# Mutating an antibody Fv against a halobacterial nucleoside deaminase

One glutamate stands out on this nucleoside deaminase from Halobacteria. It sits at the end of a helix, and in the starting model an antibody Fv gathered much of its first light-chain loop around it. Nothing here rests on binding measurements: every structure and every effect is a prediction.

Target sequence, possibly one domain of the protein: MAAPNFDEFDHDAHMRETFELAREATARGDKPFGTVLVRDDTVIMSDSNRESTEDDIRRHPELHLAYRACREYDADERAAMVMYTSTEPCPMCAGGMATAGFGRVAYSVGSDEIAAFTGSEPTVRCAEILDGVSDVVGPLLNEEGRQVHQEYGW

Starting Fv: VH: EVQLLESGGGVVQPGGSLRLSCAASGFTFSVYPMNWVRQAPGRGLEWVSAIYAGGKKIYYADSVKGRFTISRDNSKNTLYLQMNSLRAEDTAVYYCAKQFVIYDSDIPNSNSFYWGQGTLVTVSS VL: DIVMTQSPLSLPVTPGEPASISCRSSQSLRYSKRHSALDWYLQKPGQSPQLLIYLASNRFSGVPDRFSGSGSGTDFTLKISRVEAEDVGVYYCMQGLETPRTFGQGTRLEIK

The predicted pose of the binder on its target:
Amino acid sequence: MAAPNFDEFDHDAHMRETFELAREATARGDKPFGTVLVRDDTVIMSDSNRESTEDDIRRHPELHLAYRACREYDADERAAMVMYTSTEPCPMCAGGMATAGFGRVAYSVGSDEIAAFTGSEPTVRCAEILDGVSDVVGPLLNEEGRQVHQEYGW
Amino acid sequence: EVQLLESGGGVVQPGGSLRLSCAASGFTFSVYPMNWVRQAPGRGLEWVSAIYAGGKKIYYADSVKGRFTISRDNSKNTLYLQMNSLRAEDTAVYYCAKQFVIYDSDIPNSNSFYWGQGTLVTVSS
Amino acid sequence: DIVMTQSPLSLPVTPGEPASISCRSSQSLRYSKRHSALDWYLQKPGQSPQLLIYLASNRFSGVPDRFSGSGSGTDFTLKISRVEAEDVGVYYCMQGLETPRTFGQGTRLEIK
């Protein structure tokens, strides 16, 4: 199968949906993280952080969608997908995403910026974990993504 | 709640023009693909056109290509259909439709339609 | 374009009796391993279409459980276990897999 032309996707629209999901998460009492999975420029799965409200550290949206995608789609189908996520995946999520084998991962706010918001030290970047597996792109719409975290008030 | 309110329908002579509008509320308009679907009196449903969220990807049914132009204004939450060179066979109720997303951890998102009330376009001499 | 073919086109039913509507696509509607991109809509007299079933077998919120959808690939069925007076209208299947979206011809359900 020829590789999809991911550059023709409407990346701004998909990333903005992740900001809406992140705001829905904070309105629910969870952390401000949202993620969509896109194939053929169509959002096929969506999730937001539910770590607090479900009391489950695994309920990061990136990891959960990687799990659902592996269950629902074959490897070739997953390689034709782009994950858009409001915040750079943590190492736990990036590990799951490496197994899922998405073609591209796009984030808005880097883990270095999250470390600054939270007063913590940055960790390994998701691009190192996904090297040779997924094309990592970011930051995308960084100012809009940062606003979501500023509204949350870490 | 999601609301889609079509307007701009009316009676026009063949060869004439009309512009339909669809005012959207209750959801973040700018992130969803939007569609027009029509239904001639006593007939079935026919998809007319689609425009993706960013306004870059646009599709038309062959029956309207070259005569109709779909557009959107994300700042006004409004979808448009400019209809030119109207023909008698374009007589129909025109529905605005939002692609519908059902968030469920066990089911992929669907590509289903949520429909407006429709606006009647009548092309007659 | 994916051609959608419904049968029957007219379906007179006695209240309380079951009804079944068939929809066939000209090519597979496979969306994922477990789901097909096939919707069922009901258009009640004087109203716009309303979603009943999405992804072939999932009832939309608020749809009574007497409605059920089944099928995969190219062959799909909508069943009503016991028809009620408010179920009168035209039923459409639609493929949601690709553009252009295409519809079956419609099945008019009437009380006889």

Residues are numbered sequentially along each chain, not by an antibody scheme. The glutamate is target E72, and VL CDR-L1 surrounded it and reached the neighboring Y73, D74 and E77. VH CDR-H3 lay along target strand residues I44 to S46 and turned its backbone toward target R68. CDR-H1 faced the helix bearing target R16, E17 and E20, while CDR-H2 met target D10 and D41.

Each trial was built on the best design so far, called the reference, and compared with it.

## Trial 1: VH I107E

Predicted affinity fell with VH I107E. This CDR-H3 isoleucine had hydrogen-bonded to target R68 through its backbone. A glutamate near an arginine might suggest a salt bridge, but the variant could not be placed reliably on the target. The added charge may have disturbed the loop shape that presented the backbone. The starting design remained the reference.

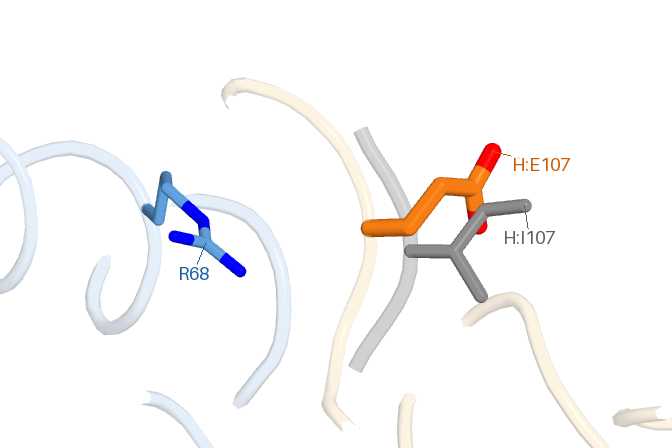
VH I107E is shown near target R68, with the old side chain in gray, the new one in orange and target residues in blue. Dashes in these pictures mark polar contacts in a single prediction; a bond that most other predictions lack is treated as absent in the text.

## Trial 2: VH S105V + VL Y31K

VH S105V + VL Y31K ranked far worse and was dropped. VH S105 had supplied another CDR-H3 backbone hydrogen bond to target R68, whereas VL Y31, in CDR-L1, had only grazed target I44 and Y73. Valine restricts a backbone more than serine does, and lysine exchanges a ring for a flexible charge. With both made together and no trustworthy model of the complex, neither can be singled out.

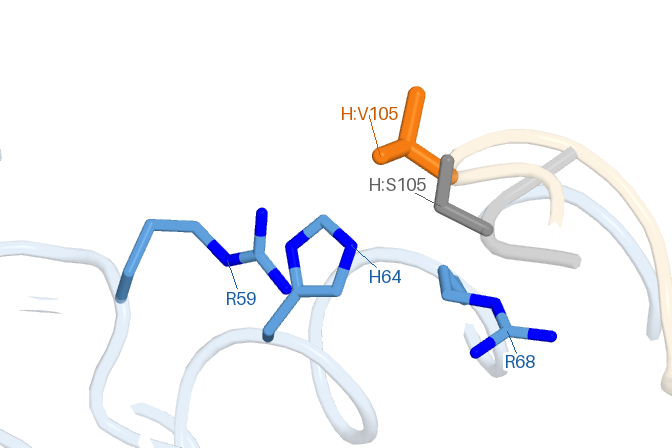
VH S105V is shown with target R59, H64 and R68.

## Trial 3: VH T28K + VH D104E

The calculation strongly disfavored VH T28K + VH D104E, so neither was kept. T28, in CDR-H1, had rested against target E20 and hydrogen-bonded to it, while the backbone of D104, in CDR-H3, had bonded to target R68. Both replacements are longer, and either might have upset a close fit. The variant's position on the target was too uncertain to show whether the lysine paired with E20.

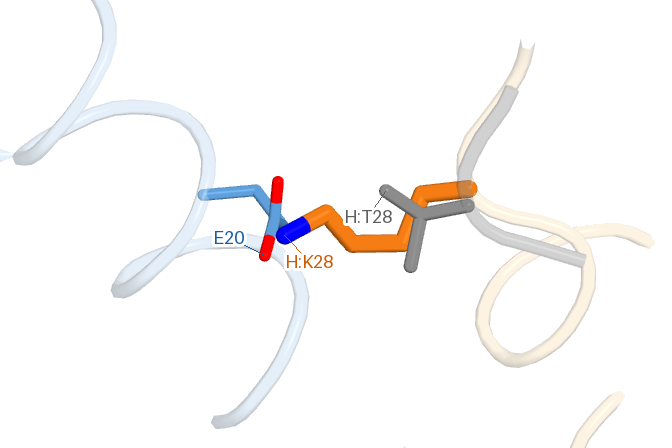
VH T28K is shown near target E20, with the variant laid onto the earlier design's pose.

## Trial 4: VH Y103F

VH Y103F was expected to be a much weaker binder and was set aside. This CDR-H3 tyrosine had packed against target S46, and phenylalanine removes only its hydroxyl, yet no dependable complex emerged. The contacts do not explain so large an effect, since that hydroxyl had no steady hydrogen bond to the target in the reference.

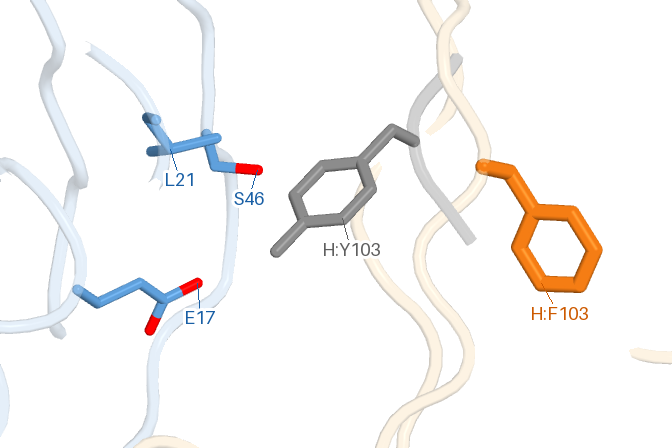
VH Y103F is shown with target E17, L21 and S46.

## Trial 5: VL K33V

For VL K33V, the predicted effect was strongly negative. The CDR-L1 lysine had lain along target R71 to D74, making a backbone-to-backbone hydrogen bond with E72 and a salt bridge with D74. Valine has neither the reach nor the charge for that bridge, which may be why the binding arrangement became uncertain. The lysine stayed.

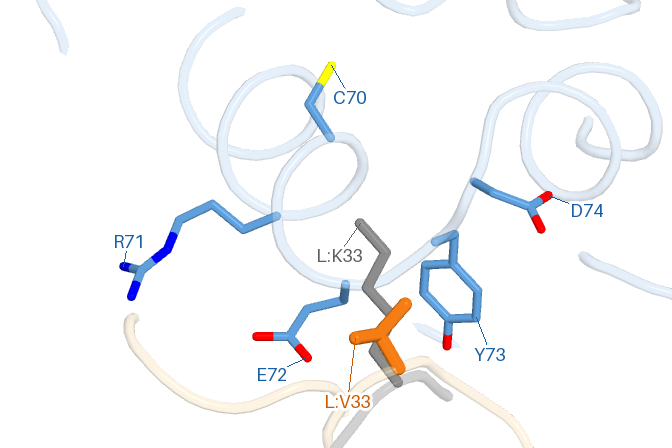
VL K33V is shown beside target C70, R71, E72, Y73 and D74.

## Trial 6: VL S32T

Predicted affinity dropped sharply with VL S32T. The serine, also in CDR-L1, had hydrogen-bonded to target E72 while nestling against E72 and Y73. Threonine keeps a hydroxyl but adds a methyl group, and the model no longer settled convincingly on the target. A position with little spare room would account for this. The reference was unchanged.

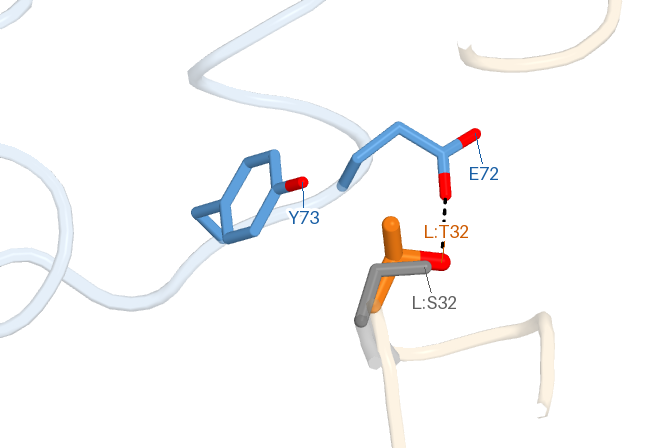
VL S32T is shown next to target E72 and Y73.

## Trial 7: VH V31A

VH V31A ranked worse and was not carried forward. In CDR-H1, the valine had packed against target R16 and E17, whose side chains offer nonpolar stems beneath their charged tips. Alanine probably covered too little of that surface, although the variant's placement was too doubtful to confirm it.

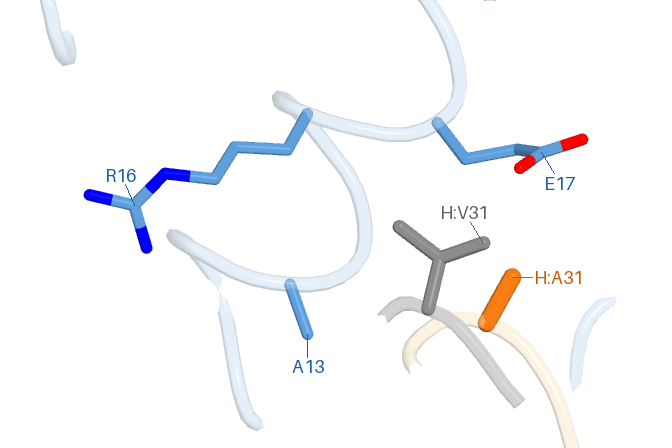
VH V31A is shown with target A13, R16 and E17.

## Trial 8: VL S32P

VL S32P was heavily disfavored by the calculation. Proline has no hydrogen-bond donor to offer target E72, and its ring constrains the backbone. No credible binding geometry was found. Together with the threonine result, this suggested that serine's small size and hydrogen bonding suited the position, and it was retained.

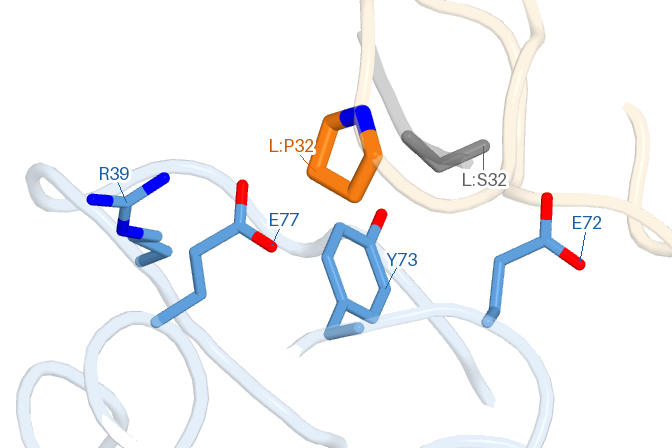
VL S32P is shown with target R39, E72, Y73 and E77, the variant laid onto the earlier design's pose.

## Trial 9: VH N109H

VH N109H left predicted affinity about the same. The CDR-H3 asparagine had paired its backbone with that of target I44, packed on I44 and M45, and hydrogen-bonded to S46. Histidine preserved all of this, extended the packing to target V43 and S46, and added a bond to the S46 backbone.

Elsewhere, VH V31 lost its packing on target R16, and VH Y103 lost its packing on S46. Gains and losses may have cancelled, and the reference kept asparagine.

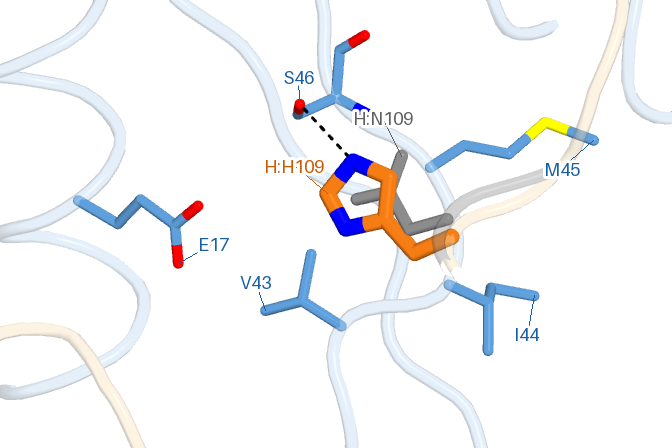
VH N109H is shown with target E17, V43, I44, M45 and S46.

## Trial 10: VL K33H

VL K33H ranked far below the reference and was discarded. Histidine is shorter than lysine and mostly uncharged at neutral pH, making it a poor partner for target D74. As with valine, the complex could not be modelled with confidence. Both results point toward a need for a long, positive side chain here.

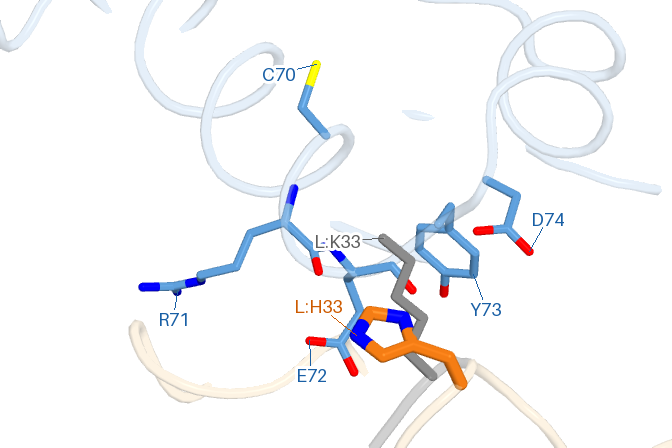
VL K33H is shown with target C70 through D74, the variant laid onto the earlier design's pose.

## Trial 11: VL R34K

A much weaker binder was expected from VL R34K. This CDR-L1 arginine had formed a salt bridge and a backbone hydrogen bond with target E72, despite lying near the like charge of target R71. Lysine conserved the charge but yielded no reliable arrangement. Arginine's reach and its broad guanidinium group, well shaped for a carboxylate, may have mattered, and it stayed in place.

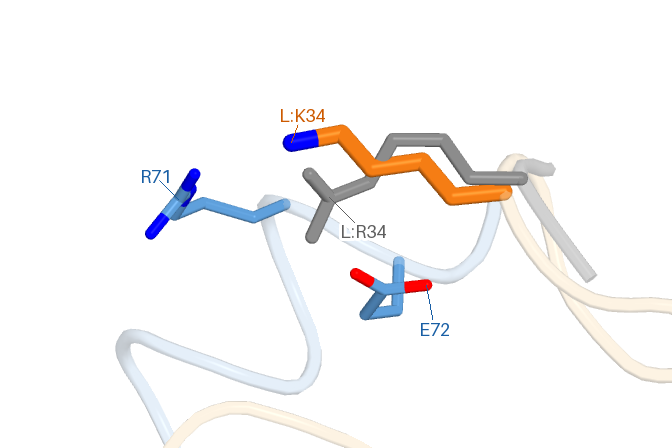
VL R34K is shown near target R71 and E72.

## Trial 12: VL Y31H

Predicted affinity rose with VL Y31H. Where tyrosine had merely brushed target I44 and Y73, histidine packed against both and hydrogen-bonded to Y73 and R39, with its backbone also bonding to R39. The smaller ring, which can donate and accept hydrogen bonds, seems to have fitted this partly polar spot more closely. VH Y103 lost its packing on target S46, but the variant became the new reference.

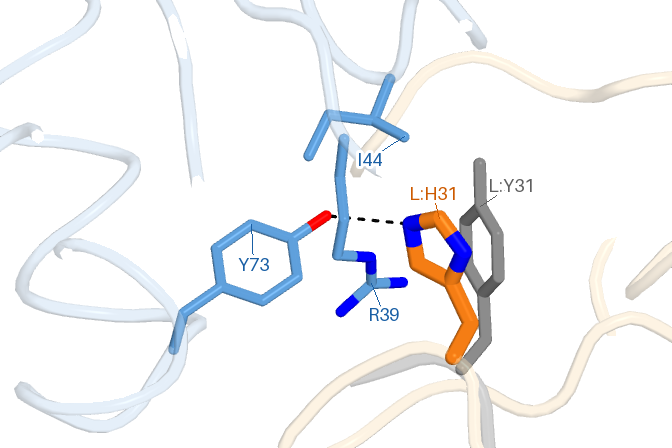
VL Y31H is shown among target R39, I44 and Y73.

## Trial 13: VH K57W + VH D104E

The predicted effect of VH K57W + VH D104E was large and negative, and the pair was dropped. K57, in CDR-H2, had packed on target D41 and formed a salt bridge with it, which tryptophan cannot do. D104E again altered a residue whose backbone met target R68. The resulting model was unreliable, and because D104E was never tried alone, its share of the decline is unknown.

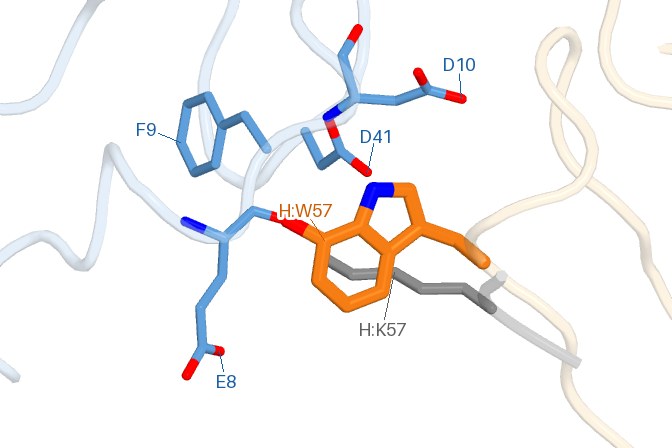
VH K57W is shown with target E8, F9, D10 and D41.

## Trial 14: VL S32I + VL K33I

The calculation strongly disfavored VL S32I + VL K33I. In the reference, S32 still bonded to target E72, while K33 bridged to target D74 and also hydrogen-bonded to the backbone of target C70. Isoleucines put branched hydrocarbon against this acidic patch, and no convincing complex resulted. The effects cannot be separated, but they agree with the single mutations at both positions. Neither was kept.

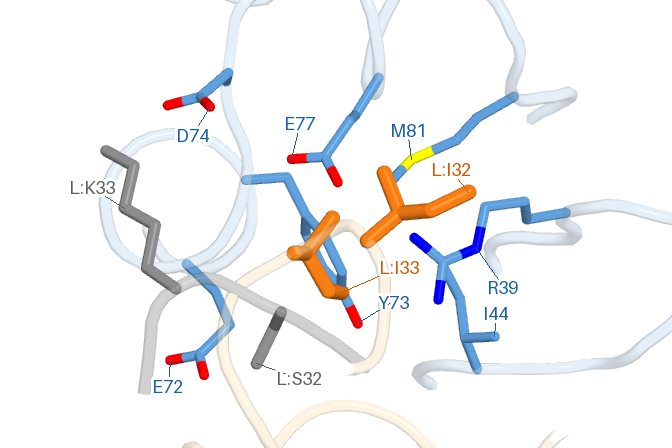
VL S32I + VL K33I is shown with target residues including E72, Y73, D74 and E77, the variant laid onto the earlier design's pose.

## Trial 15: VH Y32R

VH Y32R ranked better. The CDR-H1 tyrosine had made no consistent contact with the target, whereas arginine formed a salt bridge with target E17. A long, positive side chain plausibly turned an unused position into a partner for this acidic helix face. VH N111 also gained a hydrogen bond to the backbone of target V43. The mutation joined VL Y31H in the reference.

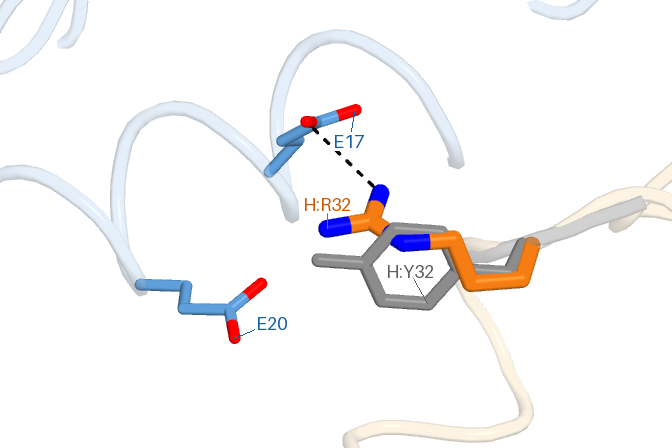
VH Y32R is shown facing target E17 and E20.

## Trial 16: VH Q99E + VH V101Y

VH Q99E + VH V101Y was expected to be a stronger binder. Both positions lie in CDR-H3. V101 had only skimmed target E17 and S46, but tyrosine hydrogen-bonded to both and packed on S46. Position 99 had no lasting target contact as either glutamine or glutamate.

Nearby, VH Y103 gained packing on target D47 and a hydrogen bond to R50, and VH P108 packed on target M45, while the VH N111 bond to V43 disappeared. The new tyrosine offers the more visible explanation, but neither mutation was tested alone, and Q99E could have acted through loop shape. Both entered the reference.

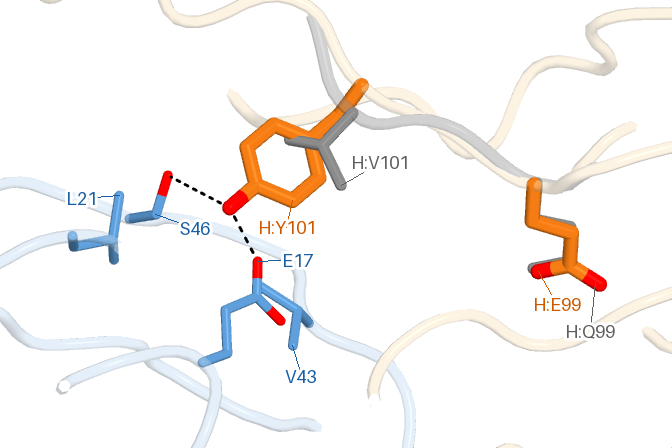
VH Q99E + VH V101Y is shown with target E17, L21, V43 and S46.

## Trial 17: VH V31W

Predicted affinity fell steeply with VH V31W. Valine had packed on target R16 and E17, whereas tryptophan packed on A13, R16 and E20. VH T28 lost its hydrogen bond to target E20, and VH Y103 lost its packing on D47, suggesting that the large ring displaced its neighbors. With alanine also ranking worse, a medium size appeared to fit best, and valine stayed.

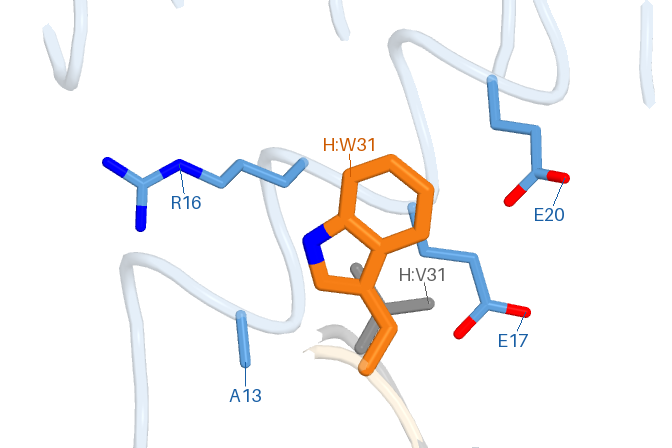
VH V31W is shown against target A13, R16, E17 and E20.

## The resulting design

The best design was the one from trial 16, carrying VL Y31H + VH Y32R + VH Q99E + VH V101Y. It ranked far better than the start, and its interface was predicted with confidence.

Final Fv: VH: EVQLLESGGGVVQPGGSLRLSCAASGFTFSVRPMNWVRQAPGRGLEWVSAIYAGGKKIYYADSVKGRFTISRDNSKNTLYLQMNSLRAEDTAVYYCAKEFYIYDSDIPNSNSFYWGQGTLVTVSS VL: DIVMTQSPLSLPVTPGEPASISCRSSQSLRHSKRHSALDWYLQKPGQSPQLLIYLASNRFSGVPDRFSGSGSGTDFTLKISRVEAEDVGVYYCMQGLETPRTFGQGTRLEIK

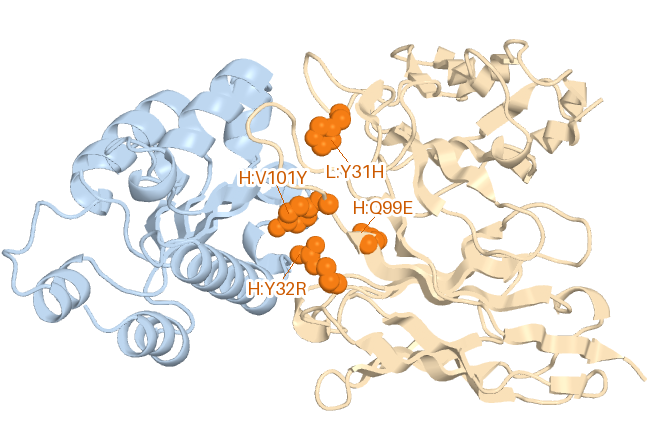
The whole final complex is shown with the target in pale blue, the binder in pale orange and the side chains that differ from the start as orange spheres.

## What this target wants from a binder

Around target E72 and D74, the predictions favored a precise polar CDR-L1: small serine at VL 32, long, positive lysine at VL 33 and arginine at VL 34. Histidine at VL 31 added packing and hydrogen bonds toward target R39, I44 and Y73. VL R30 and H35, never mutated, also met this acidic patch.

On the helix bearing target E17, the calculation favored medium-sized valine at VH 31 and arginine at VH 32. VH T28 and K57 supplied polar partners for target E20 and D41, though each was changed only in a pair.

In CDR-H3, the preferred design had tyrosines at VH 101 and 103, bonding to target E17, S46, D47 and R50, with glutamate at VH 99 playing an unresolved part. Asparagine and histidine ranked alike at VH 109, both pairing with the backbone of target I44.

The predictions argued against altering VH 104, 105 and 107, whose backbones held target R68, although only 107 was tested alone. They also disfavored hydrophobic replacements beside target E72, a much smaller or larger residue at VH 31, and even the conservative VL S32T, VL R34K and VH Y103F. Predicted gains came from positions that had made little or no contact, in designs that gave nearby target residues a new hydrogen-bond or charge partner.